Interviewer: How does a nanobody cover exposed hydrophobic side chains while accommodating the charges around them? That is the problem at this site on a DUF4258 domain-containing protein from Bacillota.

The target is: MKVIVTVHARQRLHEERQRGIRVEDIIRAANQIPGSVPIATRFRGFMSLSGRTFDIVAKDIAQGRLVITVIGK

The starting nanobody is: EVQLVESGGRLVRTGGSLRLSCAASGYSSSFIDTGWFRQAPGKEREVVAAIDDLFGSTWYADSVKGRFTISRDNAKNTVYLQMNSLKPEDTAVYYCARLELDDDEDSEDPLRNYWGQGTQVTVSS

Here is the predicted structure of the unmutated complex.
Amino acid sequence: MKVIVTVHARQRLHEERQRGIRVEDIIRAANQIPGSVPIATRFRGFMSLSGRTFDIVAKDIAQGRLVITVIGK
Amino acid sequence: EVQLVESGGRLVRTGGSLRLSCAASGYSSSFIDTGWFRQAPGKEREVVAAIDDLFGSTWYADSVKGRFTISRDNAKNTVYLQMNSLKPEDTAVYYCARLELDDDEDSEDPLRNYWGQGTQVTVSS
């Protein structure tokens, strides 16, 4: 599906807490979420290619699945 | 602090219409979603309609598509749910909710939910 990563989420990837997490990891995580996401929801426990665990906040809009933020663990 | 107050719920006959209102005080520019939920007796709360505060995109549950319309009036800080062609199955307490993003580095919970007290809608045969 089409995934849109917000400017905010992209900026968060430059923070130390998100070291080792890339935009491609976020896109892959968003595509793993089944069904519709009508309201912004935190999804937990994704893994980056570098081995970092992270969560995303996502919701579905007319243009696709919007990733609003990322939270490195 | 943000407070939400629903109004407009009442008893109506099948086929009738209602408009629910959700007025917010304590405005926040960090709201990202607003939604209407409902809970019938013995059932789990379900999302009925939502509007995206960033892009204005709307979403509806299949059970209400074509009958319900969510809208907002930013000047009045109020969200509405227009409900037409009401059915007994629409009987529930209706809640509005707004979500705020708080994902600062020190925050453990990026989403803050604000809920109203609920307003009862009853649709008779």
């Amino acid at each position: 599906m089409k995934v849109i990563v917000t400017v905010h989420a992209r900026q968060r990837l430059h923070e130390e807490r998100q070291r080792g997490i890339r935009v491609e990891d976020i896109i892959r995580a968003a595509n793993q979420i089944p069904g519709s996401v009508p309201i912004a929801t935190r999804f937990r426990g994704f893994m980056s290619l570098s081995g970092r665990t992270f969560d995303i906040v996502a919701k579905d809009i007319a243009q696709g699945r919007l990733v609003i933020t990322v939270i490195g663990k | 602090e943000v407070q939400l107050v629903e109004s407009g719920g009442r008893l109506v006959r099948t086929g009738g219409s209602l408009r629910l209102s959700c007025a917010a005080s304590g405005y926040s520019s960090s709201f990202i979603d607003t939604g209407w939920f409902r809970q019938a007796p013995g059932k789990e709360r379900e999302v009925v309609a939502a509007i995206d505060d960033l892009f204005g995109s709307t979403w509806y549950a299949d059970s209400v598509k074509g009958r319900f319309t969510i809208s907002r009036d930013n000047a009045k800080n109020t969200v509405y749910l227009q409900m037409n062609s009401l059915k007994p199955e629409d009987t529930a307490v209706y809640y509005c909710a707004r979500l705020e993003l708080d994902d600062d580095e020190d925050s453990e919970d990026p989403l803050r939910n604000y809920w109203g007290q609920g307003t009862q809608v009853t649709v008779s045969s």

Designer: All structures and outcomes here are a model's predictions, plausible but unconfirmed by experiment. Numbering runs sequentially along each chain, without an antibody scheme.

Interviewer: The starting binder is our reference until something improves on it. What does its serine 107 to aspartate substitution do?

Designer: The serine only grazes target Arg17. The predicted effect is neutral, so the reference stays. Aspartate finds no lasting partner, which probably explains why.

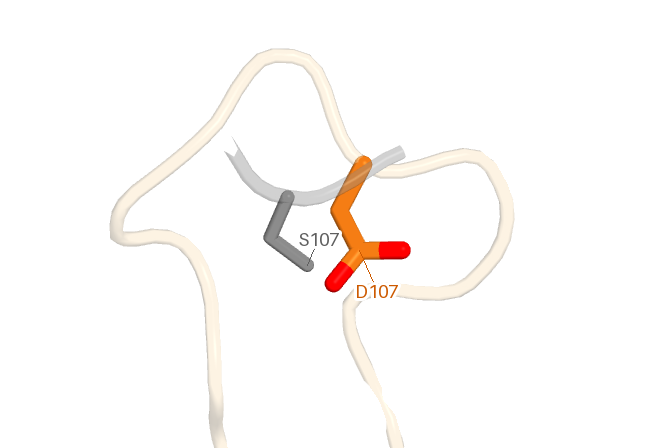
Serine 107 to aspartate, with the old side chain gray and the new orange; target residues, otherwise blue, are too distant to appear. Dashes in these pictures mark polar contacts in a single prediction; the text counts only contacts that most of the models share.

Interviewer: What about aspartate 33 to tryptophan with glutamate 105 to asparagine?

Designer: Asp33 touches target Ile39, hydrogen-bonds to Ala40's backbone and salt-bridges Lys59. Binder Glu105 lies near target Glu15, its backbone bonding to Arg17. The predicted effect is strongly negative, with no reliable placement of the binder. Tryptophan may crowd the interface, though neither substitution is isolated.

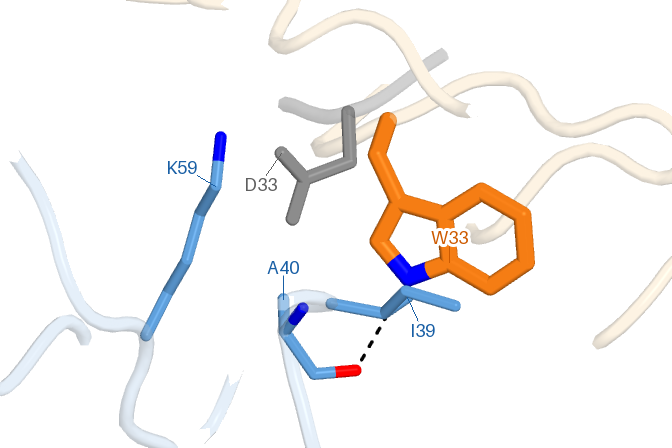
Aspartate 33 to tryptophan, with target Ile39, Ala40 and Lys59.

Interviewer: And phenylalanine 55 to tyrosine with proline 110 to tryptophan?

Designer: Phe55 in CDR2 rests against target Ile61 and Leu66, and Pro110 in CDR3 against target Arg42, Val57 and Ile71. This pair has a negative predicted effect. Tyrosine loses Ile61, while tryptophan adds target Asp55 and may be too bulky.

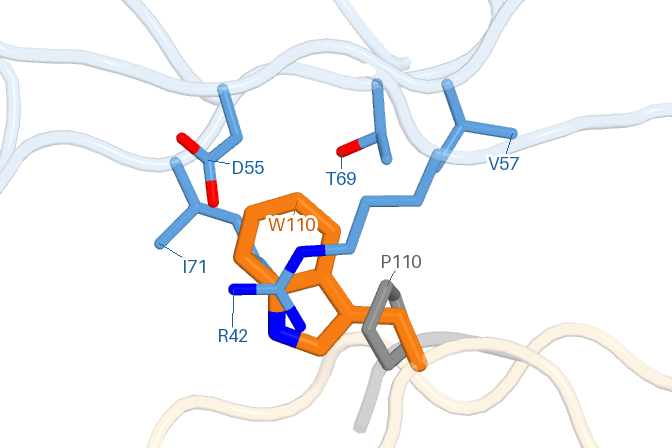
Proline 110 to tryptophan, with target Arg42, Asp55, Val57 and Ile71.

Interviewer: How about aspartate 53 to isoleucine with aspartate 103 to threonine?

Designer: Asp53 brushes target Lys59; Asp103 hydrogen-bonds to target His8 and Thr69 and salt-bridges Arg12. The prediction is strongly negative, and no dependable pose emerges. Removing two acids near positive charges could be responsible.

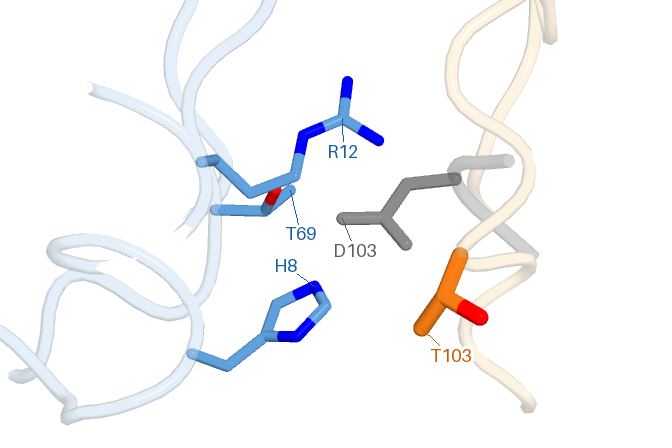
Aspartate 103 to threonine, overlaid on the reference pose with target His8, Arg12 and Thr69.

Interviewer: What follows from isoleucine 32 to glutamate with leucine 111 to glutamine?

Designer: Both original residues contact target Ala40. The isoleucine's backbone also bonds to target Lys59, and the leucine meets target Thr41 and Val57. A large negative effect is predicted, leaving the pose uncertain. Burying polar groups in place of hydrocarbon is probably costly.

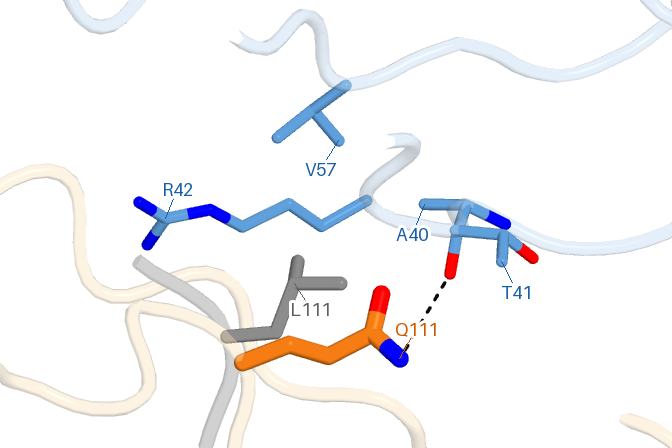
Leucine 111 to glutamine, with target Ala40, Thr41, Arg42 and Val57.

Interviewer: And threonine 34 to serine with glutamate 105 to proline?

Designer: Thr34 has no stable contact, while Glu105 makes that backbone bond to target Arg17. Here the predicted effect is negative. Both replacements only skim the target, and contacts with target His8, Ile39 and Ala40 disappear elsewhere. Proline may distort CDR3.

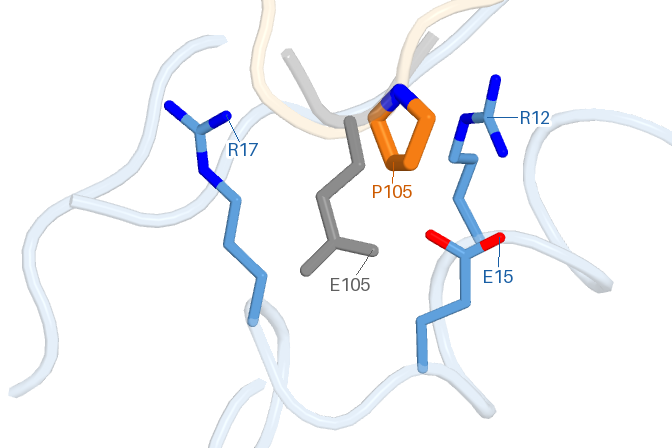
Glutamate 105 to proline, with target Arg12, Glu15 and Arg17.

Interviewer: What does phenylalanine 55 to tyrosine do alone, against target Ile61 and Leu66?

Designer: It comes out neutral in the prediction and is not kept. Both contacts survive, suggesting that binder Trp110 drove the earlier setback.

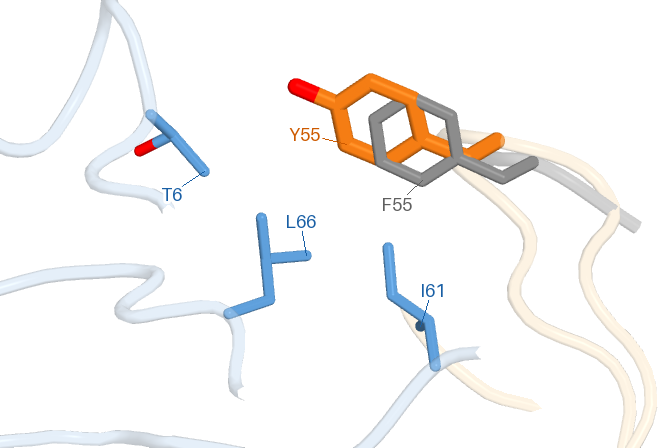
Phenylalanine 55 to tyrosine, with target Thr6, Ile61 and Leu66.

Interviewer: And aspartate 33 to glutamate with phenylalanine 55 to tryptophan?

Designer: The aspartate bonds to target Ala40 and Lys59, and the ring covers target Ile61 and Leu66. The predicted effect is negative, with no trustworthy pose. Each substitution keeps similar chemistry but adds size, so space may be limiting.

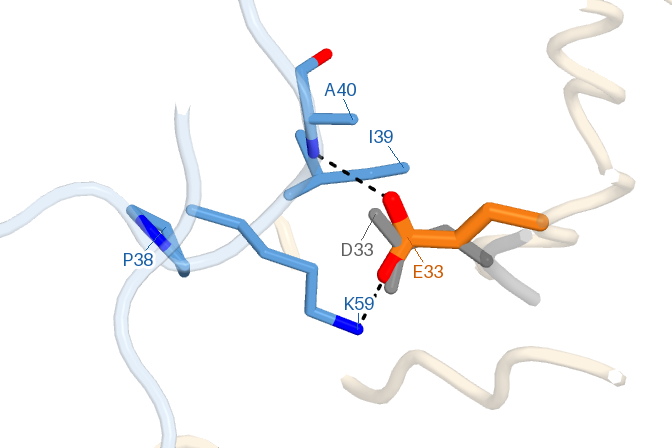
Aspartate 33 to glutamate, with target Pro38, Ile39, Ala40 and Lys59.

Interviewer: What about leucine 99 to isoleucine, where CDR3 touches target Ile39 and Ala40?

Designer: The predicted effect is positive, and this variant becomes the reference. Isoleucine keeps only Ile39, while binder Ala50 and Leu111 also shed contacts. The contacts do not explain the gain.

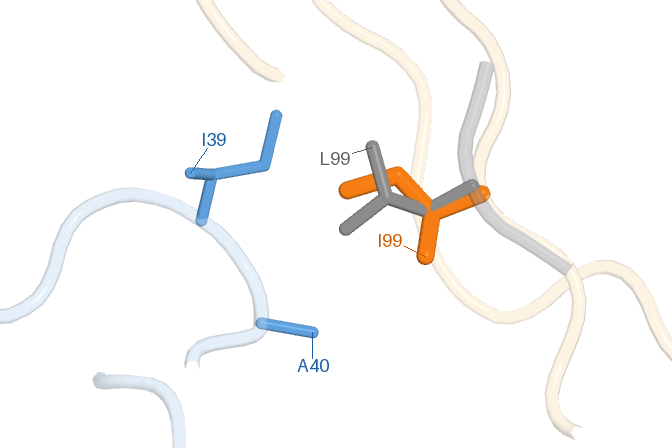
Leucine 99 to isoleucine, with target Ile39 and Ala40.

Interviewer: How does aspartate 52 to phenylalanine fare with aspartate 103 to glutamine?

Designer: Asp52 touches target Ile61 and salt-bridges Lys59; Asp103 engages target His8, Arg12 and Thr69. The net prediction is neutral, so the reference stands. The binder shifts, with phenylalanine against target Lys59, Leu66 and Ile68 and glutamine disengaged. New packing, plus a hydrogen bond from binder Glu105 to target His8, may offset the lost salt bridges.

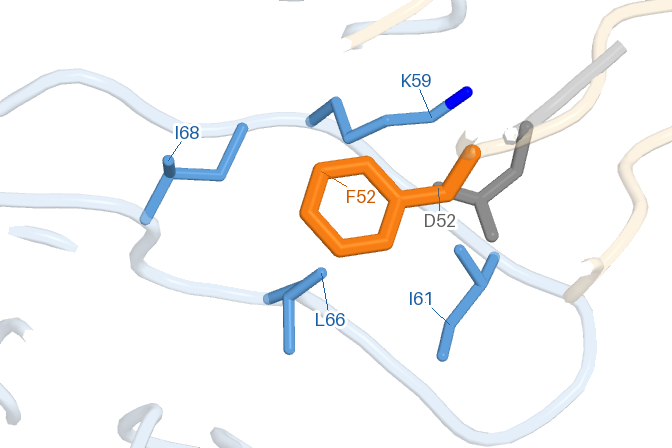
Aspartate 52 to phenylalanine, with target Lys59, Ile61, Leu66 and Ile68.

Interviewer: And tryptophan 59 to leucine, where the binder's ring lies against target Pro38?

Designer: That has a negative predicted effect. Leucine still reaches Pro38, but binder Ser57 loses its hydrogen bond to target Ala62's backbone. A broad aromatic face probably suits proline better.

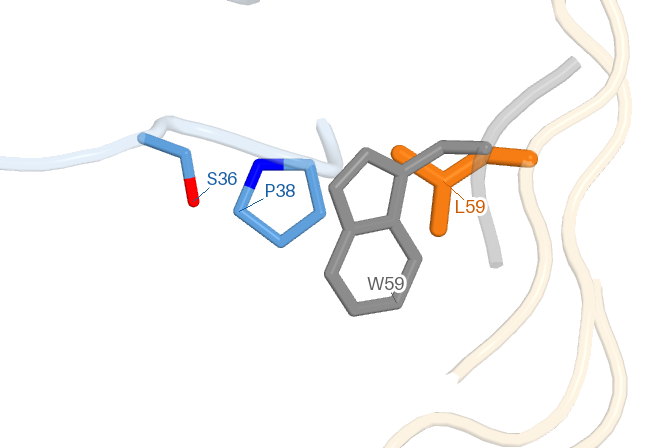
Tryptophan 59 to leucine, with target Ser36 and Pro38.

Interviewer: What about aspartate 33 to serine with phenylalanine 55 to tyrosine?

Designer: Asp33 contacts target Ile39, Ala40 and Lys59, and Phe55 meets target Ile61 and Leu66. A positive predicted effect makes this the reference. Serine gives up the salt bridge but keeps the bond to Ala40's backbone, tyrosine retains both contacts, and binder Ala50 gains target Pro38 and Ile39. Since tyrosine alone was neutral earlier, the smaller serine probably helps, perhaps by allowing a closer fit.

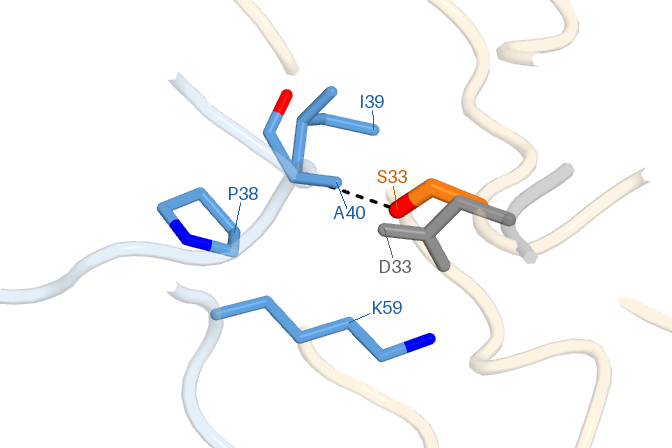
Aspartate 33 to serine, with target Pro38, Ile39, Ala40 and Lys59.

Interviewer: And aspartate 52 to asparagine with isoleucine 99 to leucine?

Designer: Asp52 pairs with target Lys59, and Ile99 touches target Ile39. The predicted effect is sharply negative, and the binder's placement is unresolved. Leucine allowed a pose before, so I suspect the lost charge, which asparagine may be unable to offset through packing as phenylalanine seemingly can.

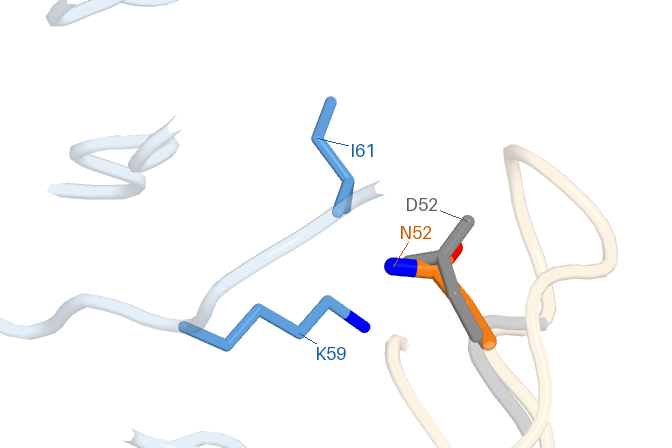
Aspartate 52 to asparagine, with target Lys59 and Ile61.

Interviewer: What does serine 33 to arginine do, at the hydrogen bond to target Ala40?

Designer: Its predicted effect is strongly negative, with no convincing pose. Arginine probably crowds this spot and repels target Lys59.

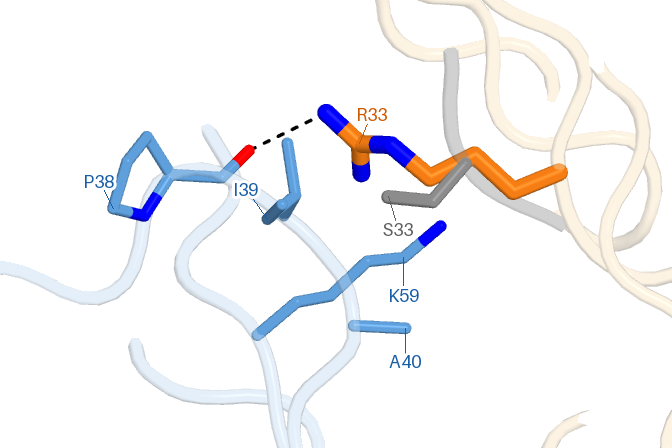
Serine 33 to arginine, with target Pro38, Ile39, Ala40 and Lys59.

Interviewer: How about alanine 50 to isoleucine with glutamate 108 to tyrosine?

Designer: Ala50 touches target Pro38 and Ile39. Binder Glu108 salt-bridges target Arg17 and Lys73, its backbone bonding to Arg42. Together the substitutions are predicted to be strongly negative. Isoleucine keeps alanine's partners, but tyrosine merely brushes Arg42. The lost salt bridges are a likely cause, though crowding by isoleucine remains possible.

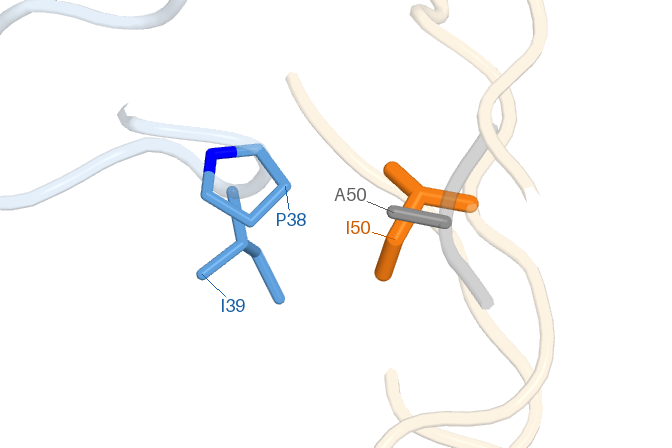
Alanine 50 to isoleucine, with target Pro38 and Ile39.

Interviewer: And leucine 54 to aspartate with glutamate 100 to arginine, where neither original residue consistently touches the target?

Designer: The effect is predicted to be positive, and both enter the reference. Asp54 forms a salt bridge with target Lys59, while binder Arg100 has no lasting partner. The bridge is a plausible reason, but the contributions are not separated.

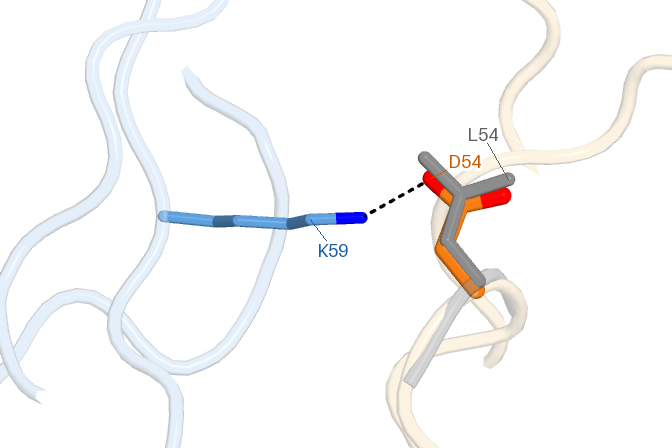
Leucine 54 to aspartate, with target Lys59.

Interviewer: What about isoleucine 32 to arginine?

Designer: Ile32 rests on target Ala40, its backbone bonded to Lys59. The prediction is negative. Arginine preserves the bond but loses Ala40 and puts positive charge beside the lysine, probably causing repulsion.

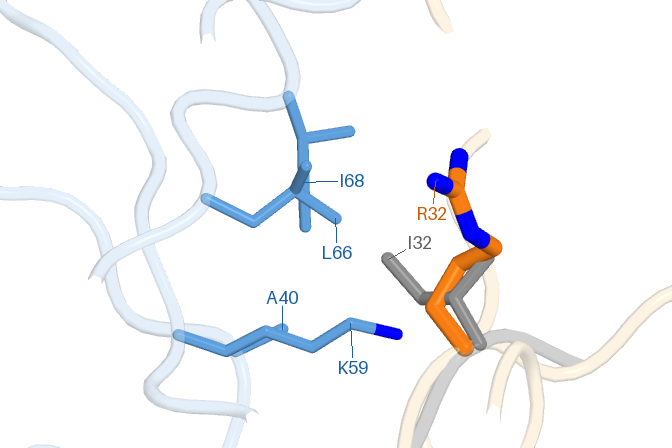
Isoleucine 32 to arginine, with target Ala40, Lys59, Leu66 and Ile68.

Interviewer: And isoleucine 32 to methionine with isoleucine 99 to glutamate, at the contacts with target Ala40 and Ile39 respectively?

Designer: The predicted effect is large and negative. Methionine adds target Ile68. Glutamate hydrogen-bonds to Ala40's backbone, while binder Ser33 loses its own bond there. Burying a charge beside Ile39 may outweigh the new contacts, although methionine could contribute.

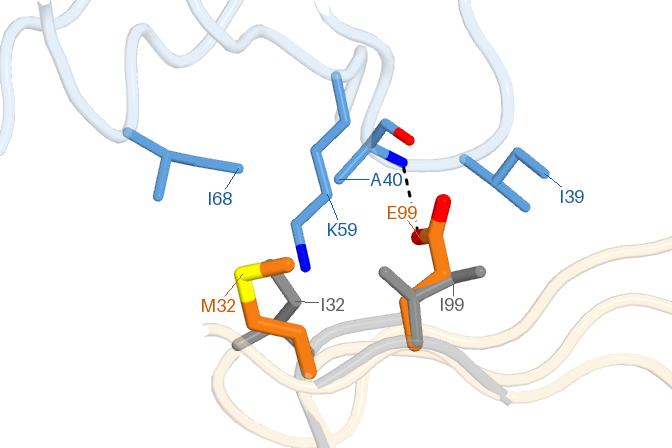
Isoleucine 32 to methionine and isoleucine 99 to glutamate, with target Ile39, Ala40, Lys59 and Ile68.

Interviewer: Which design is best overall?

Designer: The one carrying Ser33, Asp54, Tyr55, Ile99 and Arg100. It is predicted to be far better than the start, with moderate confidence in its interface.

Its sequence is: EVQLVESGGRLVRTGGSLRLSCAASGYSSSFISTGWFRQAPGKEREVVAAIDDDYGSTWYADSVKGRFTISRDNAKNTVYLQMNSLKPEDTAVYYCARIRLDDDEDSEDPLRNYWGQGTQVTVSS

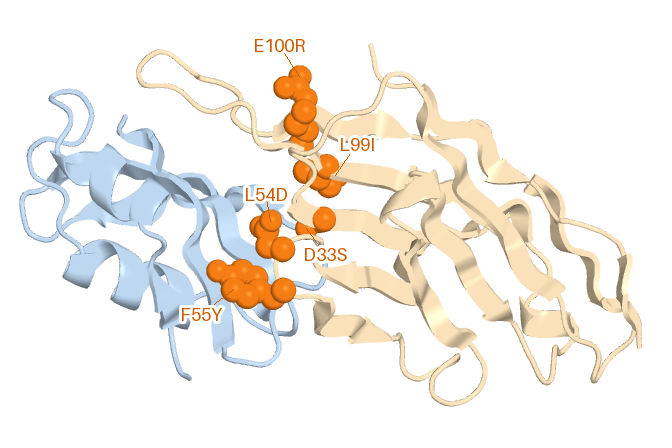
The final complex, with the target pale blue, the binder pale orange and substituted side chains as orange spheres.

Interviewer: What does this target want from a binder?

Designer: The predictions favor hydrophobic cover for target Pro38, Ile39 and Ala40, supplied by binder Ile32, Phe37, Ala50, Trp59 and Ile99, with a small hydrogen-bonding residue at 33. Binder Tyr55, Leu101, Pro110 and Leu111 extend that cover over the target's strands.

They also favor acids facing the target's positive charges: binder Asp52 and Asp54 at target Lys59, and binder Glu108 at target Arg17 and Lys73. Binder Asp103 pairs with target Arg12, though a shifted pose can do without both it and Asp52.

On the binder, the predictions argue against bulk at 33 or 110, charge at 32 and leucine at 59. Less certainly, because the evidence comes from paired substitutions, they discourage polar side chains at 99 or 111, proline at 105, and removing interface acids without compensating contacts.